Side-chain substitutions in a minibinder against a Fastidiosibacteraceae membrane protein

Our target is a membrane protein from Fastidiosibacteraceae, or possibly one domain of it: MQLEHEKQDTPIFVKHYKSSELTLSQQTFSHSVIITPEKIINNNWGIKSIDELNLDTIEALIELDAHIYLLGTGATSQIPPQEIIIAFARLGKSIDFMDSAAACRTFNILANEGRRVAAAIIV

Our starting design is a minibinder of 92 residues: SPEEFLNLLKKAMLIDAEVYLEVGKEAKERAKSEEERKEKEAQYVNIMQGSYSRGFSVLLIQARKYLSPEETEKILEEFRREYNKVILELLQ

Backbone model:
């Protein structure tokens, strides 16, 4: 899906997402990433499916200073492991989990509003 | 317990709703025209409705594993009611 309807002015934004690849601003990846509008936090997040998530692998996301946390769960919407949900809830942080295409669209919208958003996107 | 997990899951999704409300209100306040204000309102209503639909499906699937049909309907109706209240607040 091509996400070019609105102009994006942030350093990091999603140009294209497919189930096997993700194109940010000027670079394409065939693996999962963690991003903010200002920079790529992790360009080789070694998670290929939601079942691989645990407290250690989500740490880079949960520790970011963001207002909104997005989890793209891959081609389809899936529930992250219970421990992930509990970890965010204990910190009073908002995490929204959705399929990765939806996460990319939501990330771009929030980034263009100047909001502090962080996204972990499974590819 | 299953009930504790299901209530925590519902609570987490409602926290998402409140965050989207806050961001949507700020976007509407920053709008430079009535046309832009309505565009932002529709944009965030769409985001919130997507979040609601996903949350409803997730809660239904999980609740049916542990709860009777009557208990499942109750938690889903609570979720619907609480989420719609948040969306209506954005429309003000």
């Amino acid at each position: 899906m091509q996400l070019e309807h609105e102009k994006q002015d942030t350093p990091i934004f999603v140009k294209h997402y497919k189930s096997s690849e993700l194109t940010l601003s000027q670079q394409t990846f065939s693996h999962s990433v963690i991003i903010t509008p200002e920079k790529i936090i992790n360009n080789n997040w070694g998670i290929k499916s939601i079942d691989e998530l645990n407290l250690d692998t989500i740490e880079a996301l949960i520790e970011l200073d963001a207002h909104i946390y997005l989890l793209g769960t891959g081609a389809t919407s899936q529930i992250p492991p219970q421990e992930i949900i509990i970890a965010f809830a204990r910190l009073g942080k908002s995490i929204d989990f959705m399929d990765s295409a939806a996460a990319c669209r939501t990330f771009n919208i929030l980034a263009n509003e100047g909001r502090r958003v962080a996204a972990a996107i499974i590819v | 317990s299953p009930e504790e997990f299901l209530n925590l899951l519902k609570k987490a999704m409602l926290i998402d709703a409140e965050v989207y409300l806050e961001v949507g209100k700020e976007a509407k306040e920053r709008a430079k025209s009535e046309e832009e204000r309505k565009e932002k309102e529709a944009q965030y209503v769409n985001i919130m409705q997507g979040s609601y639909s996903r949350g409803f499906s997730v809660l239904l699937i999980q609740a049916r594993k542990y709860l009777s049909p009557e208990e499942t309907e109750k938690i889903l109706e609570e979720f619907r009611r609480e989420y719609n209240k948040v969306i209506l607040e954005l429309l003000q």

The site on the target includes strands carrying I68, D96, F97 and M98. One helical stretch contributes Q82, I85, I86 and A89, another contributes I109, L110 and E113, and loops add I79, S94 and R115. The binder meets this mix of hydrophobic and polar side chains with two helices, the first making contacts from F5 to R30 and the second from K40 to Q62.

Every structure here, and every gain, loss or tie, is estimated by computation rather than measured. Each variant makes substitutions in the best binder so far, the incumbent, and is compared with it.

We begin with R54->F, on the second helix, which is predicted to bind far worse. The arginine forms a salt bridge with target D96 and lies against target M98. With phenylalanine, the binder has no reliable placement, so there are no new contacts to inspect. Losing the charge pair is a likely cause.

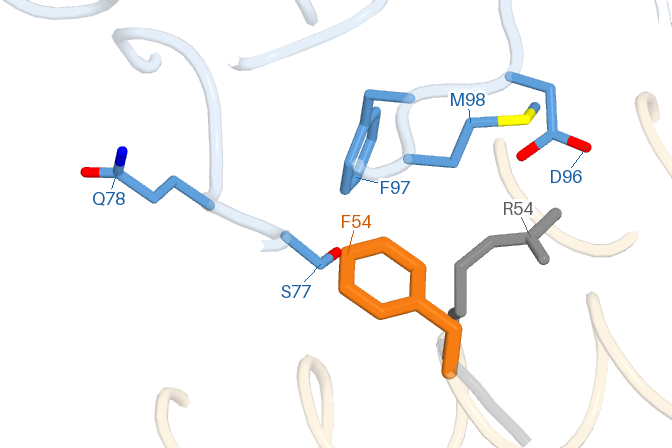
R54->F overlaid on the incumbent's pose, with the old side chain gray, the new one orange, and target residues including D96, F97 and M98 blue. Dashes in these pictures mark polar contacts in a single prediction; a bond that most other predictions lack is treated as absent in the text.

With E26->Y, on the first helix, predicted affinity decreases sharply. The glutamate pairs with target R115, and the variant cannot be positioned with confidence. A neutral ring is presumably a poor replacement for that negative charge.

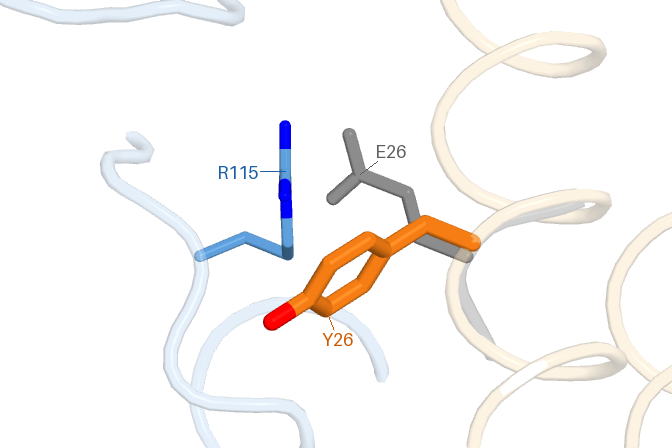
E26->Y overlaid on the incumbent's pose, beside target R115.

F5->Y, near the start of the first helix, ranks about level. Phenylalanine rests against target Q82 and I85, and tyrosine against Q82 and I86. The added hydroxyl seems tolerated without offering much, and we keep F5.

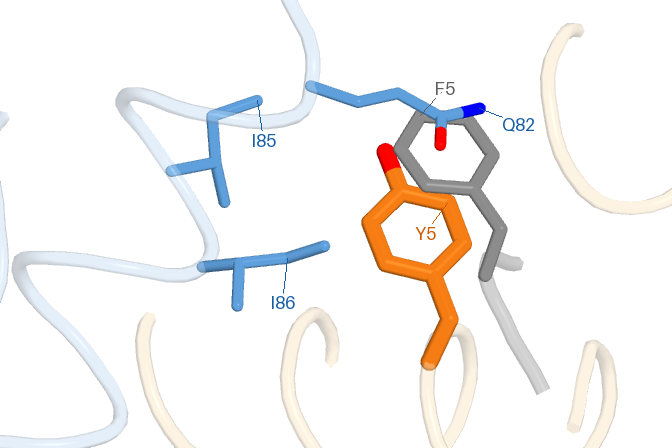
F5->Y with target Q82, I85 and I86.

Y44->F, on the second helix, is predicted to bind better. The ring trades its contact with target L110 for I109 and E113, and binder A27 now meets target E113 too. Removing the hydroxyl may let the ring settle more comfortably against this partly hydrophobic helix. This variant becomes the incumbent.

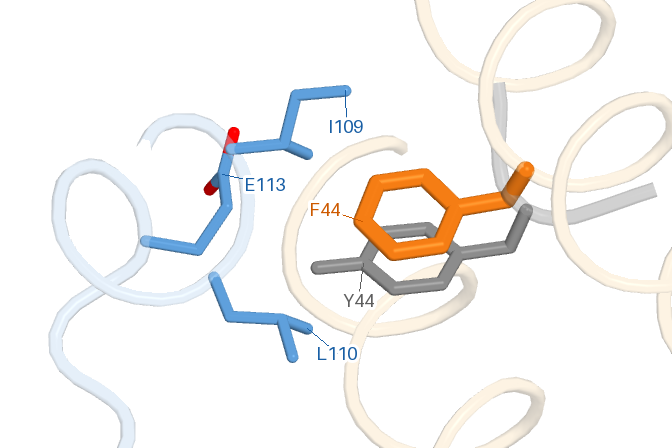
Y44->F with target I109, L110 and E113.

E22->D on the first helix, together with Q62->T on the second, comes out far behind in the prediction. In the incumbent, E22 only grazes target R115, and Q62 only grazes target Q82. Both side chains get shorter and the binding arrangement becomes uncertain, but such light contacts do not explain so large a loss.

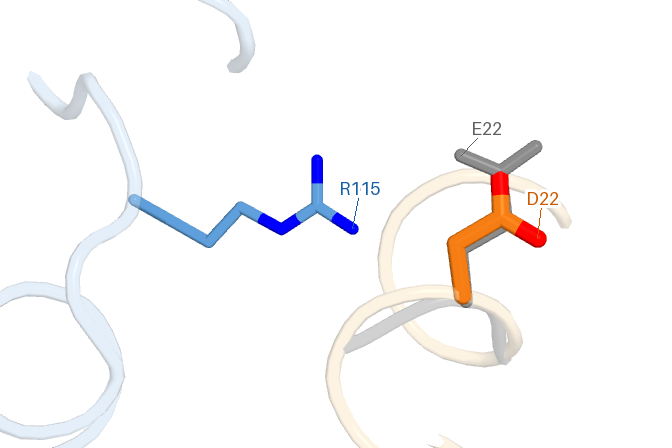
E22->D overlaid on the incumbent's pose, beside target R115.

Y20->R with A27->Y, both on the first helix, is expected to hurt badly. Binder Y20 lies against target I68 and L110 and hydrogen bonds to target D96, while binder A27 touches target E113. No dependable pose emerges. Arginine could in principle pair with the aspartate, but the lost ring at 20 or the added bulk at 27 may outweigh that.

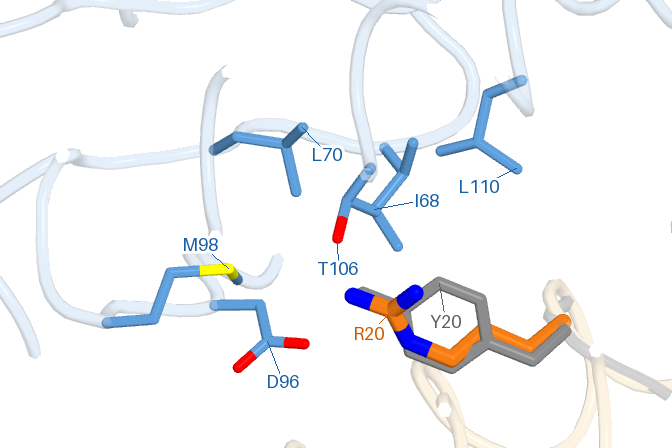
Y20->R overlaid on the incumbent's pose, among target residues including I68, D96 and L110.

A12->S with E26->Q, again on the first helix, ranks far lower. Binder A12 has a backbone hydrogen bond to target S94, and binder E26 has its salt bridge to target R115. The variant's placement is unresolved. Glutamine keeps the glutamate's size without its charge, which points toward the salt bridge, although the serine may contribute.

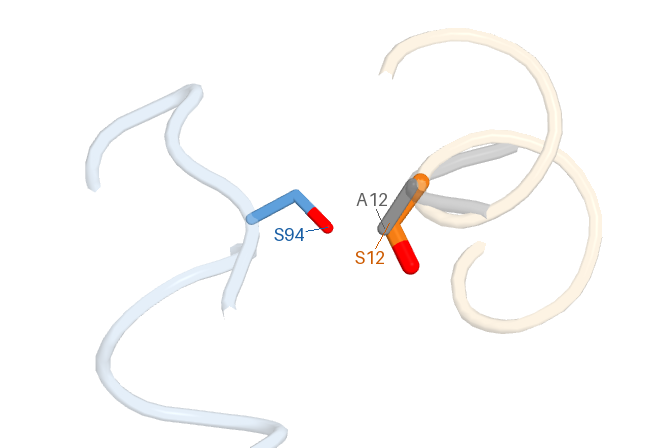
A12->S overlaid on the incumbent's pose, beside target S94.

When E26->A is combined with Q62->N, predicted affinity decreases steeply. Alanine cannot pair with target R115, asparagine shortens a side chain that only brushes target Q82, and the model finds no convincing fit. All three variants lacking binder E26 fare similarly, which suggests that its charge matters.

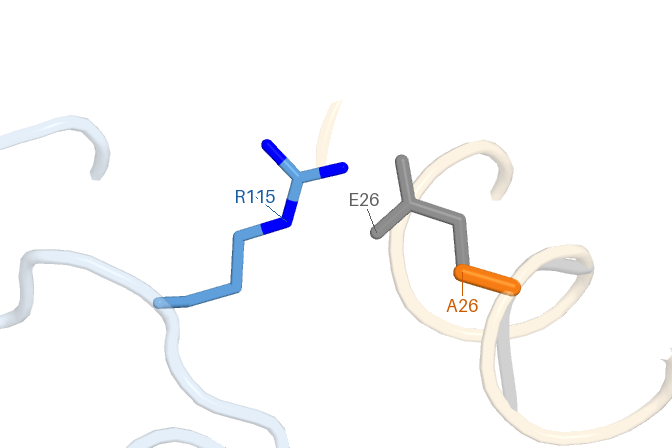
E26->A overlaid on the incumbent's pose, beside target R115.

V23->T, on the first helix, is predicted to bind much worse. The valine nestles against target L110, E113 and R115, whereas the threonine variant has no trustworthy pose. The two side chains are nearly the same shape, so the likely cost is a hydroxyl where a methyl group used to pack.

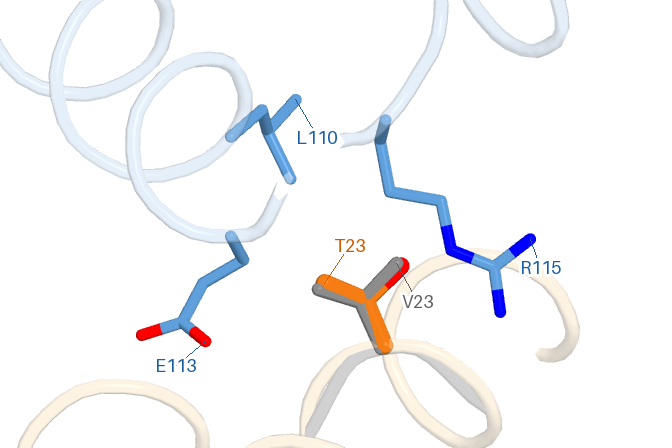
V23->T overlaid on the incumbent's pose, with target L110, E113 and R115.

On the second helix, E39->S with Q43->L ranks far lower. Binder E39 has no lasting contact with the target, and binder Q43 leans on target I109. Leucine might seem a natural neighbour for isoleucine, yet the complex becomes uncertain. The contacts leave this result unexplained.

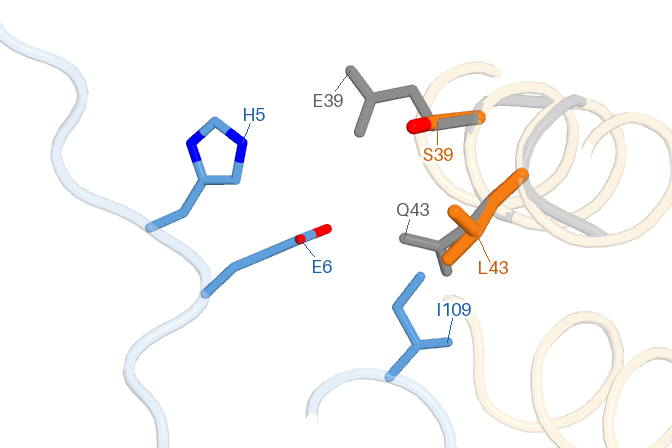
Q43->L and E39->S overlaid on the incumbent's pose, with target H5, E6 and I109.

Y20->A on its own is expected to hurt greatly. Alanine lacks both the ring that covers target I68 and L110 and the hydroxyl that bonds to target D96, and the binder is left without a clear placement. Tyrosine probably suits this spot because it serves hydrophobic and polar neighbours at once.

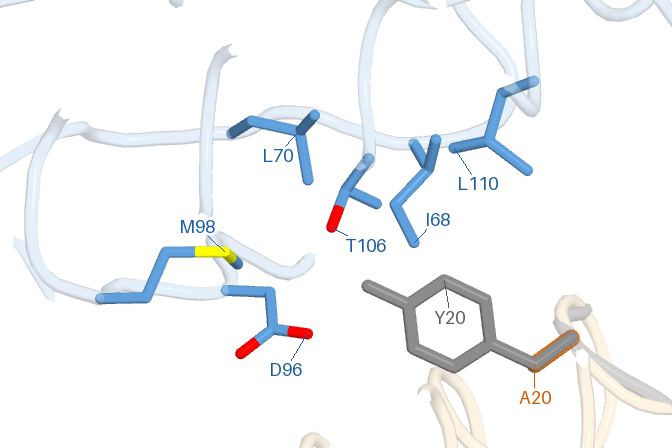
Y20->A overlaid on the incumbent's pose, among target residues including I68, D96 and L110.

A12->T with V23->D comes out behind in the prediction. Binder position 12 exchanges its backbone hydrogen bond to target S94 for glancing contacts with target A89, K93, S94 and I95. The aspartate keeps the valine's contacts with target L110 and R115, loses E113, and adds a salt bridge to R115 and a hydrogen bond to target H67. Those polar partners may explain why the loss is milder than with threonine at 23.

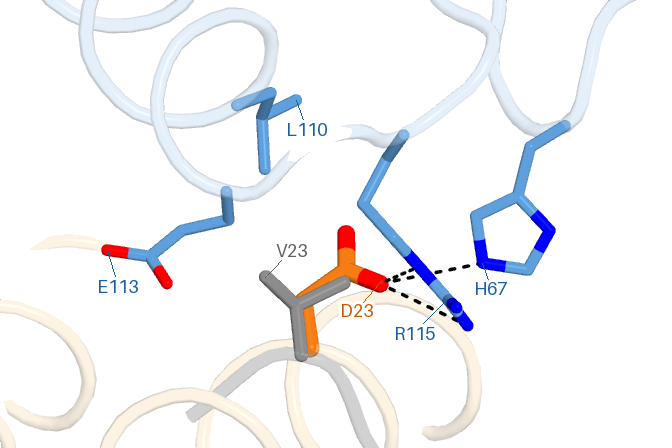
V23->D with target H67, L110, E113 and R115.

For V23->H with K40->Y, predicted affinity decreases greatly. The pair replaces the compact valine and removes the salt bridge from binder K40, on the second helix, to target E113. No pose is well supported, and crowding at 23, the lost charge at 40, or both could be responsible.

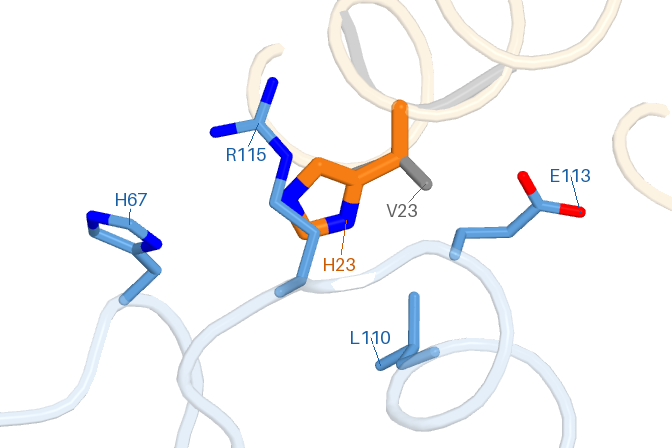
V23->H overlaid on the incumbent's pose, with target H67, L110, E113 and R115.

F5->W with S51->H, one on each helix, is predicted to bind far better. Where the incumbent's phenylalanine touches target Q82 and I86, tryptophan rests on I86. The serine hardly reaches target D96, but histidine sits against it. Elsewhere, binder A12 gains contact with target K93, binder Y66 hydrogen bonds to target Q82, and binder D16 is no longer close to the like charge of target D96. Fuller packing and less repulsion may both help, though we cannot credit either substitution alone. Both join F44 in the new incumbent.

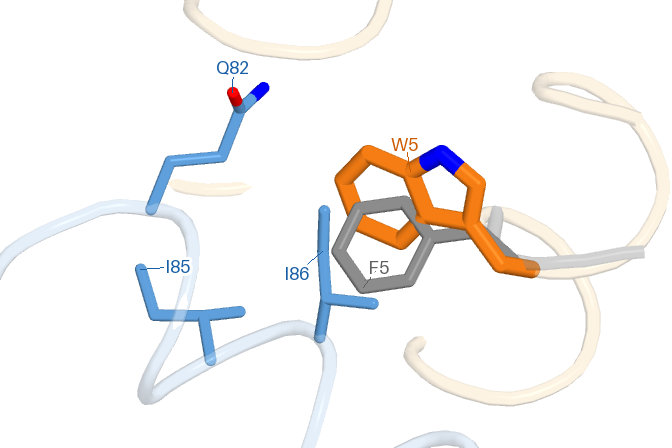
F5->W, with the old binder overlaid on the new pose, beside target Q82, I85 and I86.

D16->Y on the first helix, with H51->Y, ranks far lower. The tyrosine at 16 keeps contact with target I68, adds S94 and D96, and hydrogen bonds to the backbone of target Y69. The one at 51 stays against target D96 and bonds to S94, and binder Y20 also gains packing on target D96. However, binder A12 loses target K93 and S94, and binder Y66 loses its bond to target Q82. Two large rings may make local contacts at the expense of the wider fit.

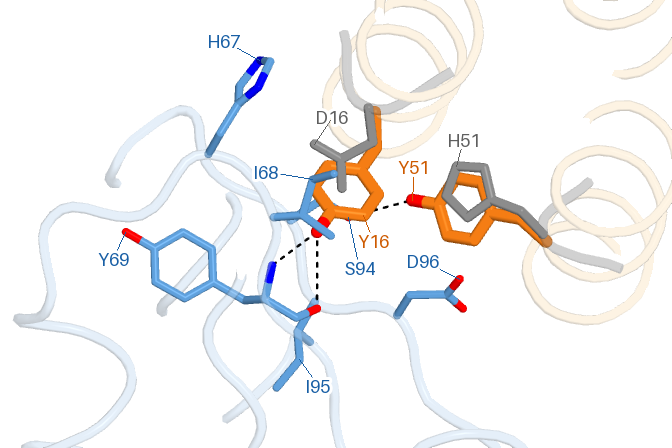
D16->Y and H51->Y among target residues including I68, Y69, S94 and D96.

V19->I, on the first helix, leaves predicted affinity essentially unchanged. Valine touches target I68, and isoleucine reaches target H67 as well. The extra carbon brings no evident benefit, so the incumbent stays.

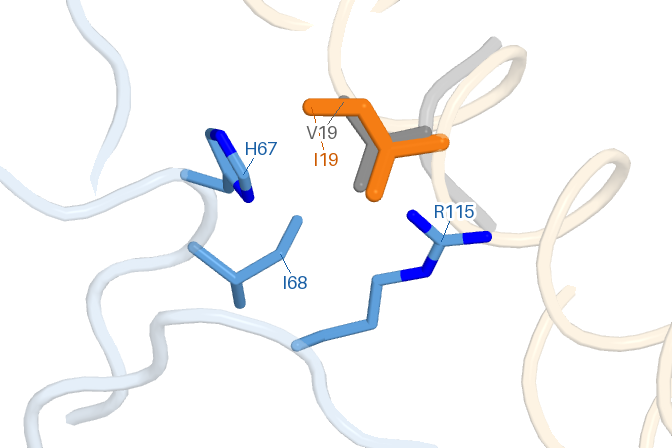
V19->I with target H67, I68 and R115.

The best design of the series carries F5->W, Y44->F and S51->H. It ranks far higher than the start, and its interface is predicted with confidence: SPEEWLNLLKKAMLIDAEVYLEVGKEAKERAKSEEERKEKEAQFVNIMQGHYSRGFSVLLIQARKYLSPEETEKILEEFRREYNKVILELLQ

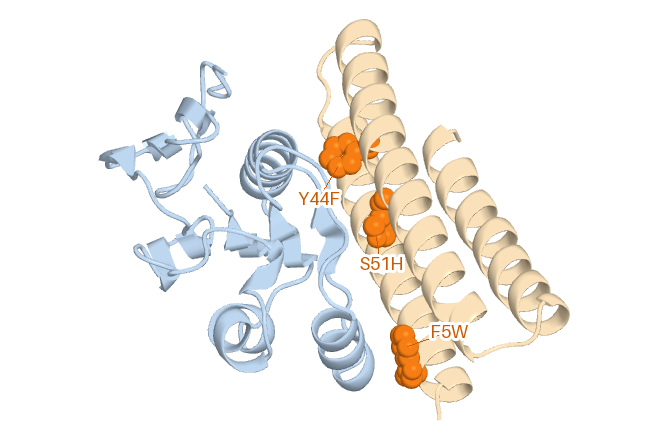
The whole final complex, with the target pale blue, the binder pale orange, and side chains that differ from the start as orange spheres.

So what does this target want from a binder? The predictions favor complementary charges, most clearly arginine at binder position 54 for target D96 and glutamate at 26 for target R115. In the final model, binder E22 also pairs with target R115, and binder R30 and K40 with target E113, though none of these is tested alone.

For packing, the predictions favor tyrosine at binder position 20, spanning target I68, L110 and D96, a small hydrophobic valine at 23, and phenylalanine at 44 against target I109. They also favor tryptophan at 5 together with histidine at 51, facing target I86 and D96 respectively. Binder position 19 accepts either valine or isoleucine.

They argue against removing the binder's charges at 26 and 54, giving up the tyrosine at 20, making 23 polar, or placing tyrosines at both 16 and 51. In these models, a new contact is worth judging by what happens to the rest of the interface.